# Designing a minibinder against a Paramecium kinase

Target kinase sequence: MSLQQQLQQAFFEQQISGHSIFIKLNDGEFVAKSYSIENNNEQNFYEWIQQIDGYQEFFSQYNGVVILEKSQQLSNQQTINSQQQWLNSLISKRYNPNNTKYLLLENLTQNSQNLRILDLKLGYTVHKESHVQRYENSTSSKIGLRICGMKIQENNELVIFKDKHWGRTISVEELVESLKTFFNLKNRNSKLSFKLEILKEAIDKIESLKQFITNHCKQVISWQGTSLLLIYRDDNDFKIKLIDFSNTKVDPESTEINAEIIKALNSLQDIIKQI

Starting binder sequence: GERAKREFLAVLREAALEPDVEEARRRVEAAFDELAAQGDDEQERRLLSAFAQFLHELSGGGFGSSDDEPDDPIQKALDEVYQSLSKRYEARVS

Co-folded model of the target and the binder:
């Protein structure tokens, strides 16, 4: 079955049984992320970054775009139960009815028995006027970082869930405590040497990311709205990935590194060093 | 157990479509309190876990995609209810 056929089937199944803007494909190996036909920034970013060997270390593997024909949406608008009506209403709120394009990306958050995910919005300031207060009234303006989500799953059970609204309200001290929770530093059954090892790994990976940006990403003139996703799977697999490029800008003529993203990454690295 | 979870999720789905934000909040709080009272601490914890999973999927199911979207007043209200109920549970069992 082609990826387009899988997407059509998954979209139909979502209308009946689920409610997600990320449609899982190929047994969860990939996700299809919808985007507005009017905003191709994220597609353009992935088309550009995929040309750099080894980009998958710090970004989702990009597998192109899939297009759904408009006539395939919501064709089953008959007498419906409340679940179908709910799904149709949610779809209309979250997807522009003209959205027919999906980015095919590596599923960074595929479930496992033990999974820890932390989404850190990067940046001290924002250009988008409607978001200025969000940055000024949160940890963003103080340390260049804000939690947009945290999920901790242990033994296939969701133990902790924090969403973006919670993340906007916390103090710097609460953000630091959340990092300790994410790294499982309070687990009394874990050796100190293992705890120090994961923190060192995080510091080293952030340093490698800064070097990747410095060496390969001078053309990115704006990283507005990007997040760093920290993923700690099964107590032995730690990764960091940059995500959310709907407001990034690439200029082929640029020769200067965007210092704001480096400043934010430095801030995170410094915080981790002091835990 | 499973019956309470299914009943609560049905209330959440209807609340997500309710145009009156305060009515949505009241219905979810009332349903949670009623269902939690029918069981022990483990049932309350399972209801909170189901609520969290519902909110995760309502926000888009993935990370990093929804921060640029305008806030949905119903989604915000349901998150506030979850945060309040979660804090209440934690204070009681700690």
């Amino acid at each position: 079955m082609s990826l387009q056929q899988q997407l059509q089937q998954a979209f139909f199944e979502q209308q009946i049984s689920g409610h997600s803007i990320f449609i899982k494909l190929n047994d969860g190996e990939f996700v299809a992320k919808s985007y507005s036909i009017e905003n191709n920034n994220e597609q353009n970013f992935y088309e550009w970054i995929q040309q750099i060997d080894g980009y998958q270390e710090f970004f989702s593997q990009y597998n192109g775009v899939v297009i759904l024909e408009k006539s395939q949406q919501l064709s089953n608008q008959q007498t419906i139960n409340s679940q179908q009506q709910w799904l149709n209403s949610l779809i209309s709120k979250r997807y522009n009815p003209n959205n027919t394009k999906y980015l095919l990306l590596e599923n960074l958050t595929q479930n496992s028995q033990n999974l820890r995910i932390l989404d850190l919005k990067l940046g001290y300031t924002v250009h988008k006027e409607s978001h200025v207060q969000r940055y000024e009234n949160s940890t963003s303006s103080k340390i260049g970082l804000r939690i947009c989500g945290m999920k901790i799953q242990e033994n296939n059970e969701l133990v902790i869930f924090k969403d973006k609204h919670w993340g906007r309200t916390i103090s710097v001290e609460e953000l630091v405590e959340s990092l300790k929770t994410f790294f499982n530093l309070k687990n009394r059954n874990s050796k100190l040497s293992f705890k120090l090892e994961i923190l060192k790994e995080a510091i080293d990976k952030i340093e490698s990311l800064k070097q990747f940006i410095t060496n390969h990403c001078k053309q990115v003139i704006s990283w507005q709205g990007t997040s760093l996703l920290l993923i700690y799977r099964d107590d032995n697999d730690f990764k960091i990935k940059l995500i959310d490029f709907s407001n990034t800008k690439v200029d082929p003529e640029s020769t200067e590194i965007n210092a704001e993203i480096i400043k934010a990454l430095n801030s995170l690295q410094d915080i981790i060093k002091q835990i | 157990g499973e019956r309470a979870k299914r009943e609560f999720l049905a209330v959440l789905r209807e609340a997500a479509l309710e145009p009156d934000v305060e009515e949505a909040r009241r219905r979810v709080e009332a349903a949670f309190d009623e269902l939690a009272a029918q069981g022990d601490d483990e049932q309350e914890r399972r209801l909170l876990s189901a609520f969290a999973q519902f909110l995760h999927e309502l926000s888009g199911g993935g990370f990093g995609s929804s921060d640029d979207e305008p806030d949905d007043p119903i989604q915000k209200a349901l998150d506030e209810v979850y945060q309040s109920l979660s804090k209440r549970y934690e204070a009681r069992v700690s």

The site spans the target helix running from Trp86 to Arg94, strands bearing Ile117, Lys151 and Phe161, and a region around Arg134, His165 and Arg168. The 94-residue binder begins without a reliable pose and serves as the initial running best. All structures and binding effects here are computed, not measured.

## Helices 3 and 4 and the connecting loop

Q: Binder Glu57, in helix 3, has no assignable contacts yet. What does E57P do?

A: The variant ranks about level with the start, which stays. The pose remains uncertain, so contacts offer no explanation.

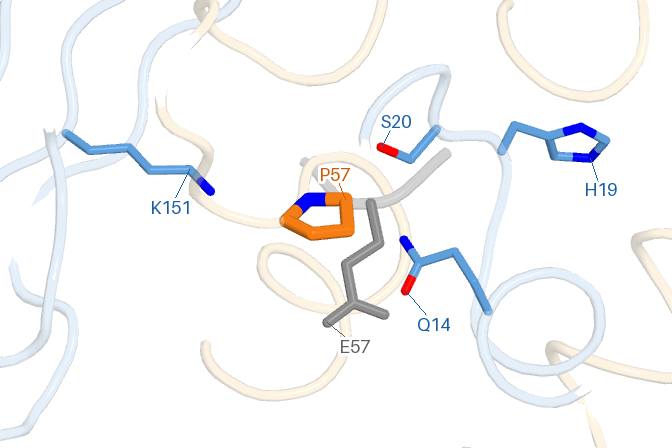
E57P is shown with target Gln14, His19, Ser20 and Lys151, with the old side chain gray, the new one orange and target residues blue. The close-ups each come from a single predicted structure, whose polar contacts are dashed; the description keeps to bonds found in a majority of the models.

Q: Binder Ile74, in helix 4, also lacks defined contacts. How does E57D+I74Q fare?

A: It is predicted to bind more tightly and becomes the running best. Asp57 makes no lasting contact, while Gln74 hydrogen-bonds to target Lys93. An amide can accept a bond from lysine where isoleucine cannot, a plausible benefit, though neither mutation is tested alone.

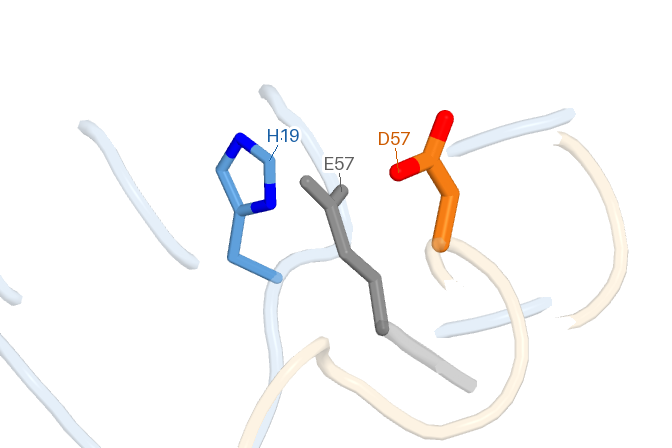
E57D is shown with target His19.

Q: Binder Leu55 in helix 3 rests against target Phe161, and loop residue Glu69 grazes target Lys164. What follows from L55Y+E69W?

A: The pair is predicted to destabilize the complex and is discarded. The binder no longer has a clear placement; either larger ring may be hard to accommodate.

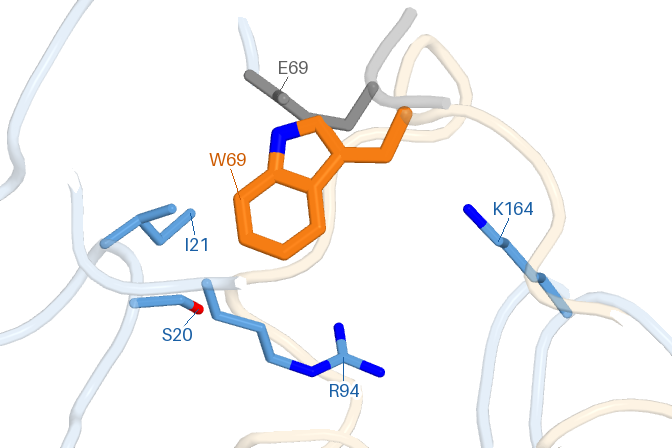
E69W is shown with target Ser20, Ile21, Arg94 and Lys164.

Q: Binder Asp72, in the loop, forms salt bridges with target Lys93 and Arg94. What about D72L?

A: This variant ranks lower, and its pose is unresolved. Leucine cannot pair with positive charges, so the loss of these bridges is the likely cause.

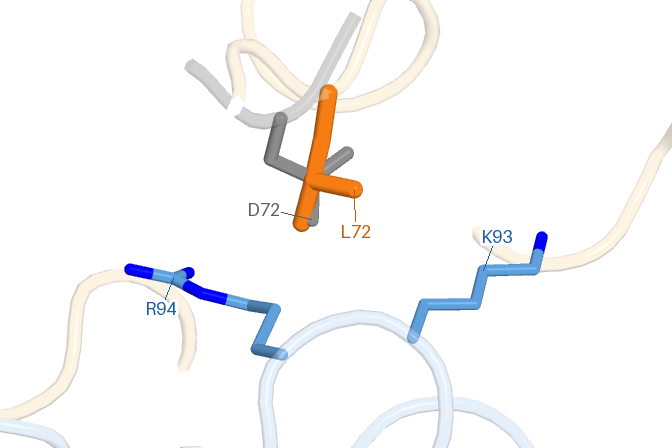
D72L is shown with target Lys93 and Arg94.

## The hydrophobic surfaces

Q: Binder Leu17 in helix 1 lies against target Trp86 and Ser89. Binder Leu58 contacts target Leu90 and Arg94, bonding to the latter through its backbone. What does L17F+L58I change?

A: Predicted binding is about the same, so the running best stands. Phe17 additionally reaches target Leu90 and Lys93, while Ile58 keeps Leu90 and the backbone bond but loses packing on Arg94. The gains and losses may offset each other.

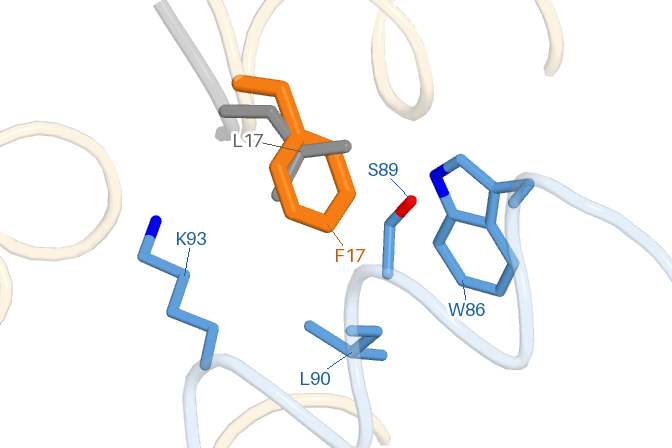
L17F is shown with target Trp86, Ser89, Leu90 and Lys93.

Q: Binder loop residue Phe63 nestles against target Ile117, Asp119, Gly149, Met150, Lys151 and Leu229. Binder Gln83 hydrogen-bonds to target Lys162 and touches Trp166. How does F63L+Q83L compare?

A: It is predicted to bind more weakly and is dropped. No dependable pose emerges. Leucine may underfill the ring's space, and it cannot make glutamine's hydrogen bond; either loss could matter.

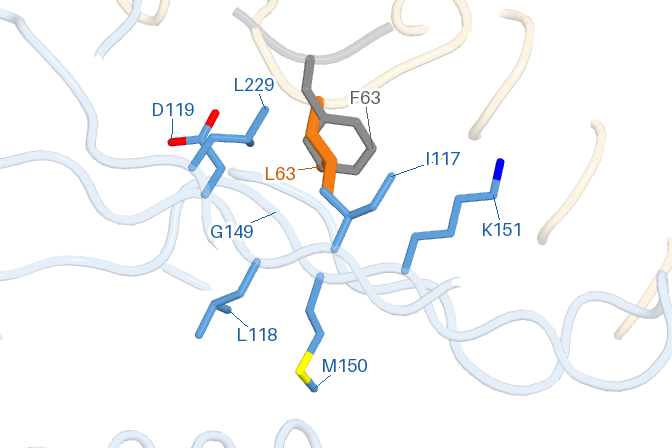
F63L is shown with target Ile117, Asp119, Gly149, Met150, Lys151 and Leu229.

Q: In helix 1, binder Arg13 leans on target Trp86 and bonds to it through the backbone, while binder Ala16 has a backbone bond to target Lys93. What is the effect of R13F+A16Q?

A: The variant ranks lower and is set aside. Its placement is uncertain, leaving the cause open, though a rigid ring at 13 or extra bulk at 16 might disturb the helix's approach.

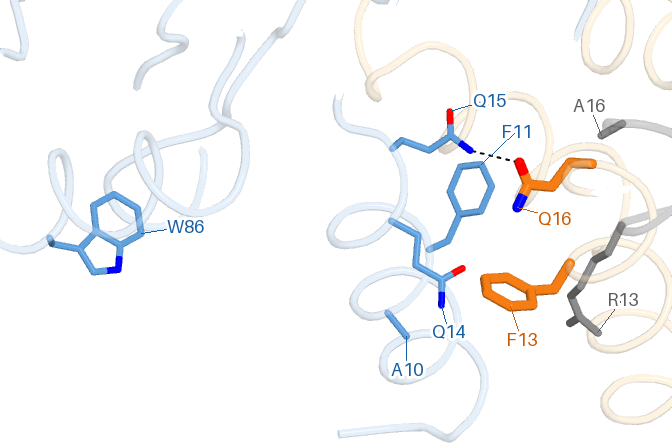
R13F+A16Q is shown with target Ala10, Phe11, Gln14, Gln15 and Trp86.

Q: Binder Leu55 still meets target Phe161. What does L55F do alone?

A: It is predicted to weaken binding, so leucine stays. As with Tyr55, the pose becomes unclear. The isolated mutation suggests that an aromatic ring fits poorly here, even beside an aromatic partner.

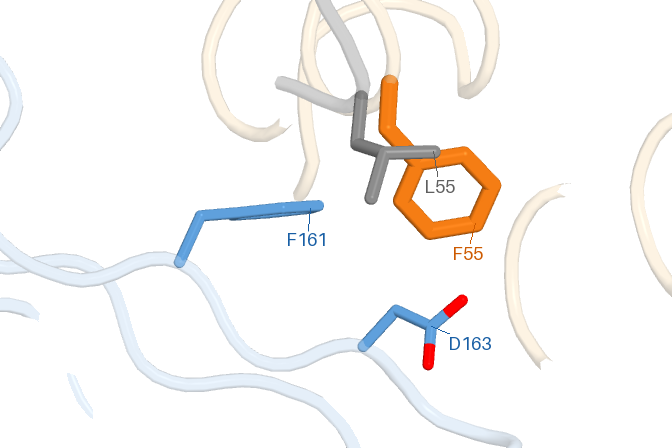
L55F is shown with target Phe161 and Asp163.

## The acidic loop and its neighbors

Q: Binder Ser66 hydrogen-bonds to target Ser246, and binder Asp72 pairs with target Lys93 and Arg94. How does S66T+D72Q perform?

A: It ranks lower and is not kept. Thr66 makes a backbone bond to target Lys164 instead, and Gln72 finds no steady partner. Binder Asp67 gains contact with target Cys148, but binder Ala16, Leu17 and Phe54 lose contacts along the Trp86 helix. Together with D72L, this suggests that position 72 needs its charge, although Thr66 may contribute.

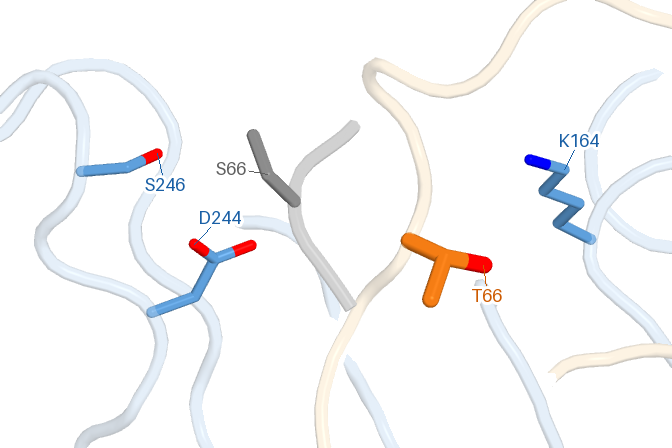
S66T is shown with target Lys164, Asp244 and Ser246.

Q: Binder Phe8 in helix 1 has no persistent target contact. Binder Asp79 in helix 4 presses against target Asp163 and hydrogen-bonds to the backbone of target Trp166. What comes of F8L+D79S?

A: The pair is predicted to stabilize the complex greatly and becomes the running best. Ser79 hydrogen-bonds to Asp163 and contacts target His165, while Leu8 makes no steady contact. Replacing repulsion between like charges with a hydrogen bond is the likeliest explanation, but Leu8 could help indirectly.

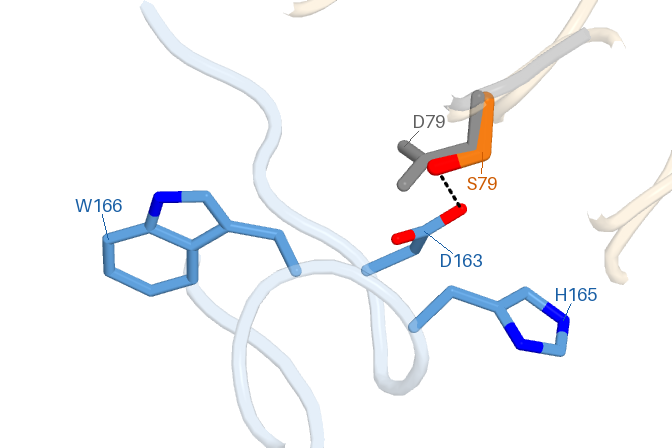
D79S is shown with target Asp163, His165 and Trp166.

Q: Binder Arg13 still contacts target Trp86. Binder Asp67 forms salt bridges with target Arg134, Arg146 and Arg168, touches Lys121 and Arg134, and has a backbone bond to Arg134. What does R13M+D67E do?

A: The ranking hardly moves, and the running best stays. Met13 preserves the Trp86 contacts, suggesting that a flexible chain can serve without a charge. Glu67 retains the bridges and reaches target Cys148, but gives up the packing and backbone bond with Arg134.

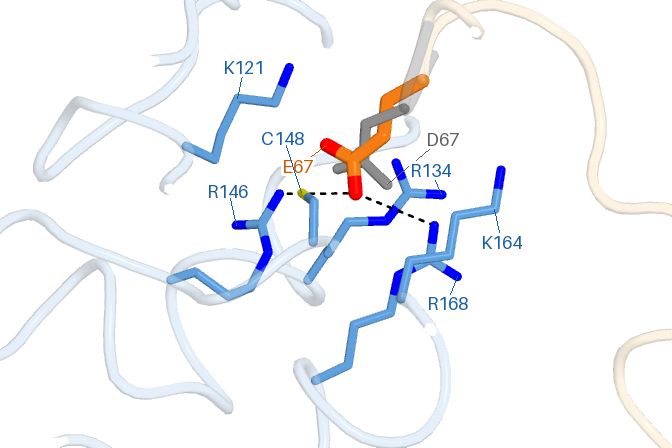
D67E is shown with target Lys121, Arg134, Arg146, Cys148 and Arg168.

Q: Binder His56 in helix 3 hydrogen-bonds to target Lys151 and sits against Lys151, Leu158 and Phe161. Binder Asp68 hydrogen-bonds to target Asn247. What about H56V+D68L?

A: The variant is predicted to bind more weakly and is dropped. Val56 retains only Phe161, which binder Ala52 now also contacts. Leu68 lies against target His131, Gly225 and Asn247, with backbone bonds to Lys128 and His131. These additions apparently do not compensate for the lost polar bonds and histidine's reach.

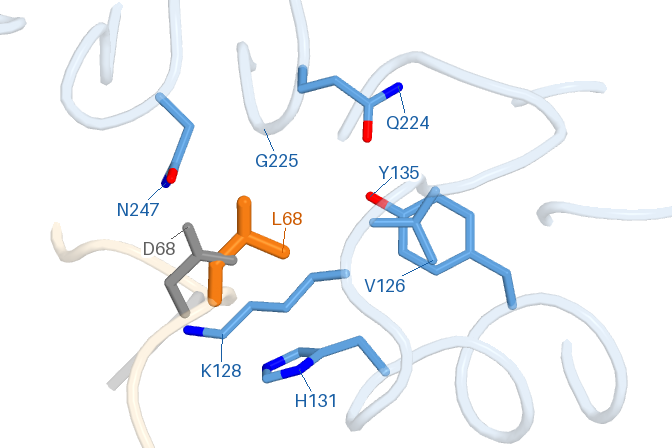
D68L is shown with target Lys128, His131, Gly225 and Asn247.

Q: Binder Phe54 in helix 3 rests on target Trp86, and binder Asp67 bridges to the target's arginine cluster. How does F54Y+D67G fare?

A: It is predicted to destabilize the complex, leaving the running best in place. Tyr54 has no stable contact, Gly67 makes only a backbone bond to target Asp244, and binder Asp72 loses its bridge to target Arg94. The added hydroxyl may suit the Trp86 surface poorly, or glycine may loosen the loop.

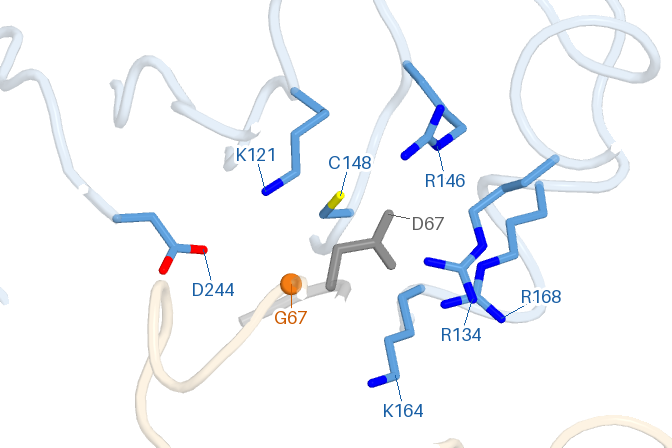
D67G is shown with target Arg134, Arg146, Arg168 and Asp244.

## Helix 3 and the loop's contacts

Q: Binder Ala52 only brushes target Leu158 and Phe161. What does A52N do?

A: It is predicted to strengthen binding and becomes the running best. Asn52 hydrogen-bonds to the backbone of Phe161. Its amide probably satisfies a polar group on the strand, which alanine's methyl cannot do.

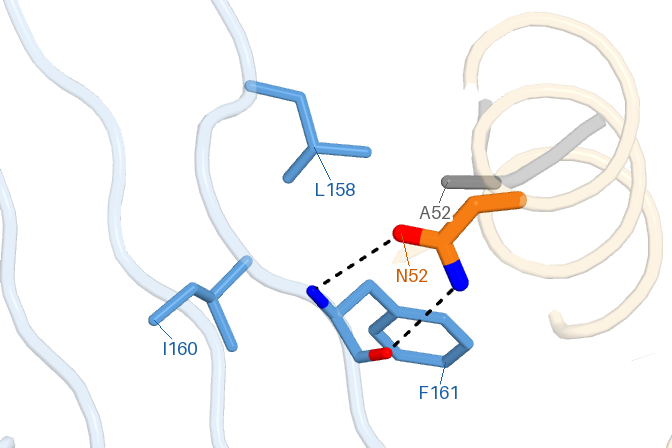
A52N is shown with target Leu158, Ile160 and Phe161.

Q: Binder Asp67 now bridges to target Arg134 and Arg146, with backbone bonds to His131 and Arg134. Binder Gln75 hydrogen-bonds to target Arg94. How does D67L+Q75E compare?

A: It ranks about equal and is not adopted. Leu67 settles against target His131, Gln224, Gly225 and Asn247, with backbone bonds to Lys128 and His131, while Glu75 forms a salt bridge with Arg94. Binder Ser65 and Glu69 gain bonds to target Lys121 and Ser20, respectively. The loop seems to rearrange, and the new contacts may offset the lost bridges, so charge at 67 appears dispensable in this combination.

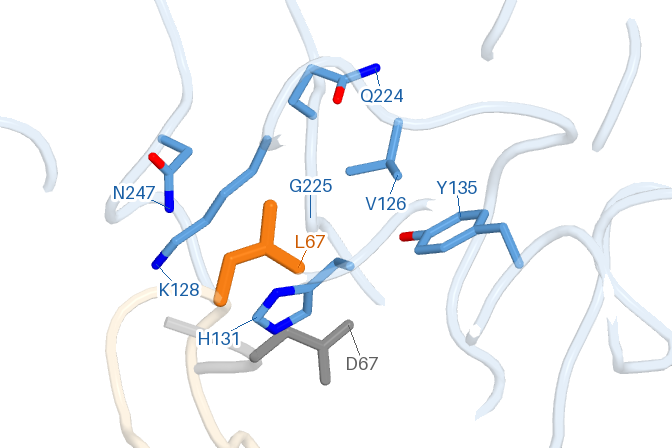
D67L is shown with target Lys128, His131, Gln224, Gly225 and Asn247.

Q: Binder Leu58 contacts target Leu90 and Arg94 and has a backbone bond to Arg94. What is the effect of L58Q?

A: Predicted binding barely changes, and leucine stays. Gln58 loses Leu90, keeps the Arg94 contacts and adds a backbone bond to target His19. The backbone bond to Arg94 survives with leucine, isoleucine and glutamine, which may explain this position's tolerance.

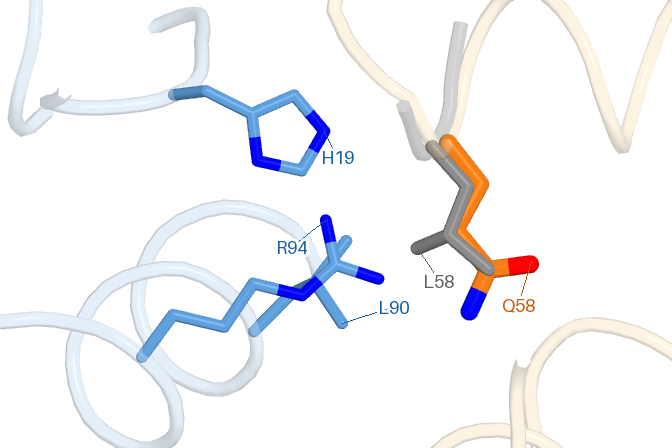
L58Q is shown with target His19, Leu90 and Arg94.

Q: Binder loop residue Asp71 touches target His165 and forms a salt bridge with target Arg168. What does D71W do?

A: The variant ranks far lower and is discarded. Trp71 keeps the His165 contact but loses the bridge. The missing charge, perhaps compounded by the bulky ring, probably explains the drop.

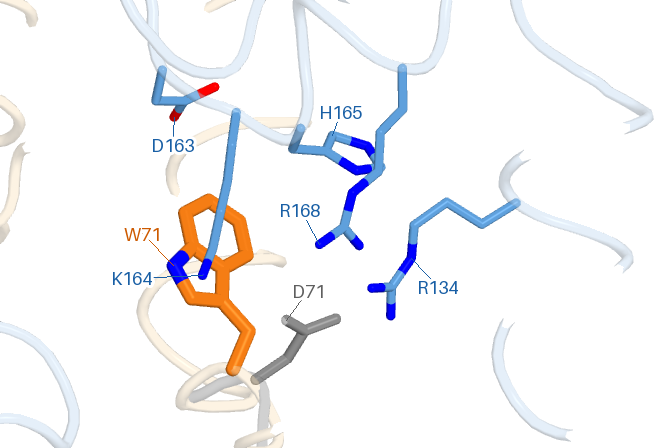
D71W is shown with target Arg134, Asp163, Lys164, His165 and Arg168.

## What this kinase wants from a binder

The best design carries F8L+A52N+E57D+I74Q+D79S. It ranks far higher than the start and has a confidently predicted interface.

Final binder sequence: GERAKRELLAVLREAALEPDVEEARRRVEAAFDELAAQGDDEQERRLLSAFNQFLHDLSGGGFGSSDDEPDDPQQKALSEVYQSLSKRYEARVS

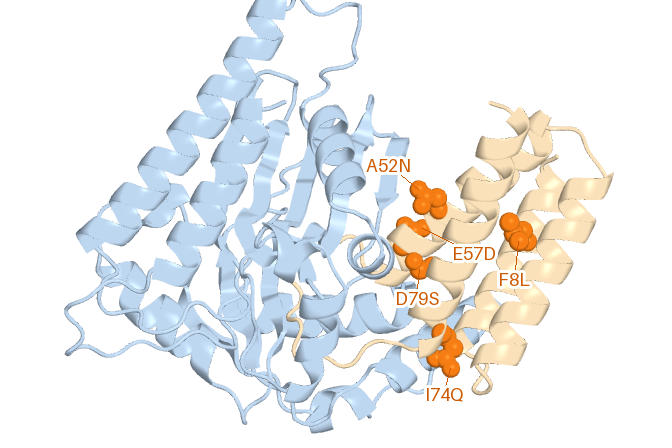
The final complex is shown with the target pale blue, the binder pale orange and the side chains that differ from the start as orange spheres.

The predictions favor matching charge locally. Binder Asp71 suits target Arg168 and Asp72 suits target Lys93 and Arg94, whereas a small, neutral hydrogen-bonding residue at 79 suits target Asp163. Amides are favored at binder 52, facing the backbone of target Phe161, and, less certainly, at 74, facing target Lys93.

For packing, they favor binder Leu55 against target Phe161. Paired mutations also support keeping binder Phe54 on target Trp86, His56 by target Lys151 and Phe63 against target Ile117 and Met150. Binder position 58 is more permissive, and positions 13, 17 and 67 tolerate some alternatives in the combinations tried.

The predictions argue against an acid at binder 79, aromatic rings at 55 and removing the charges at 71 or 72.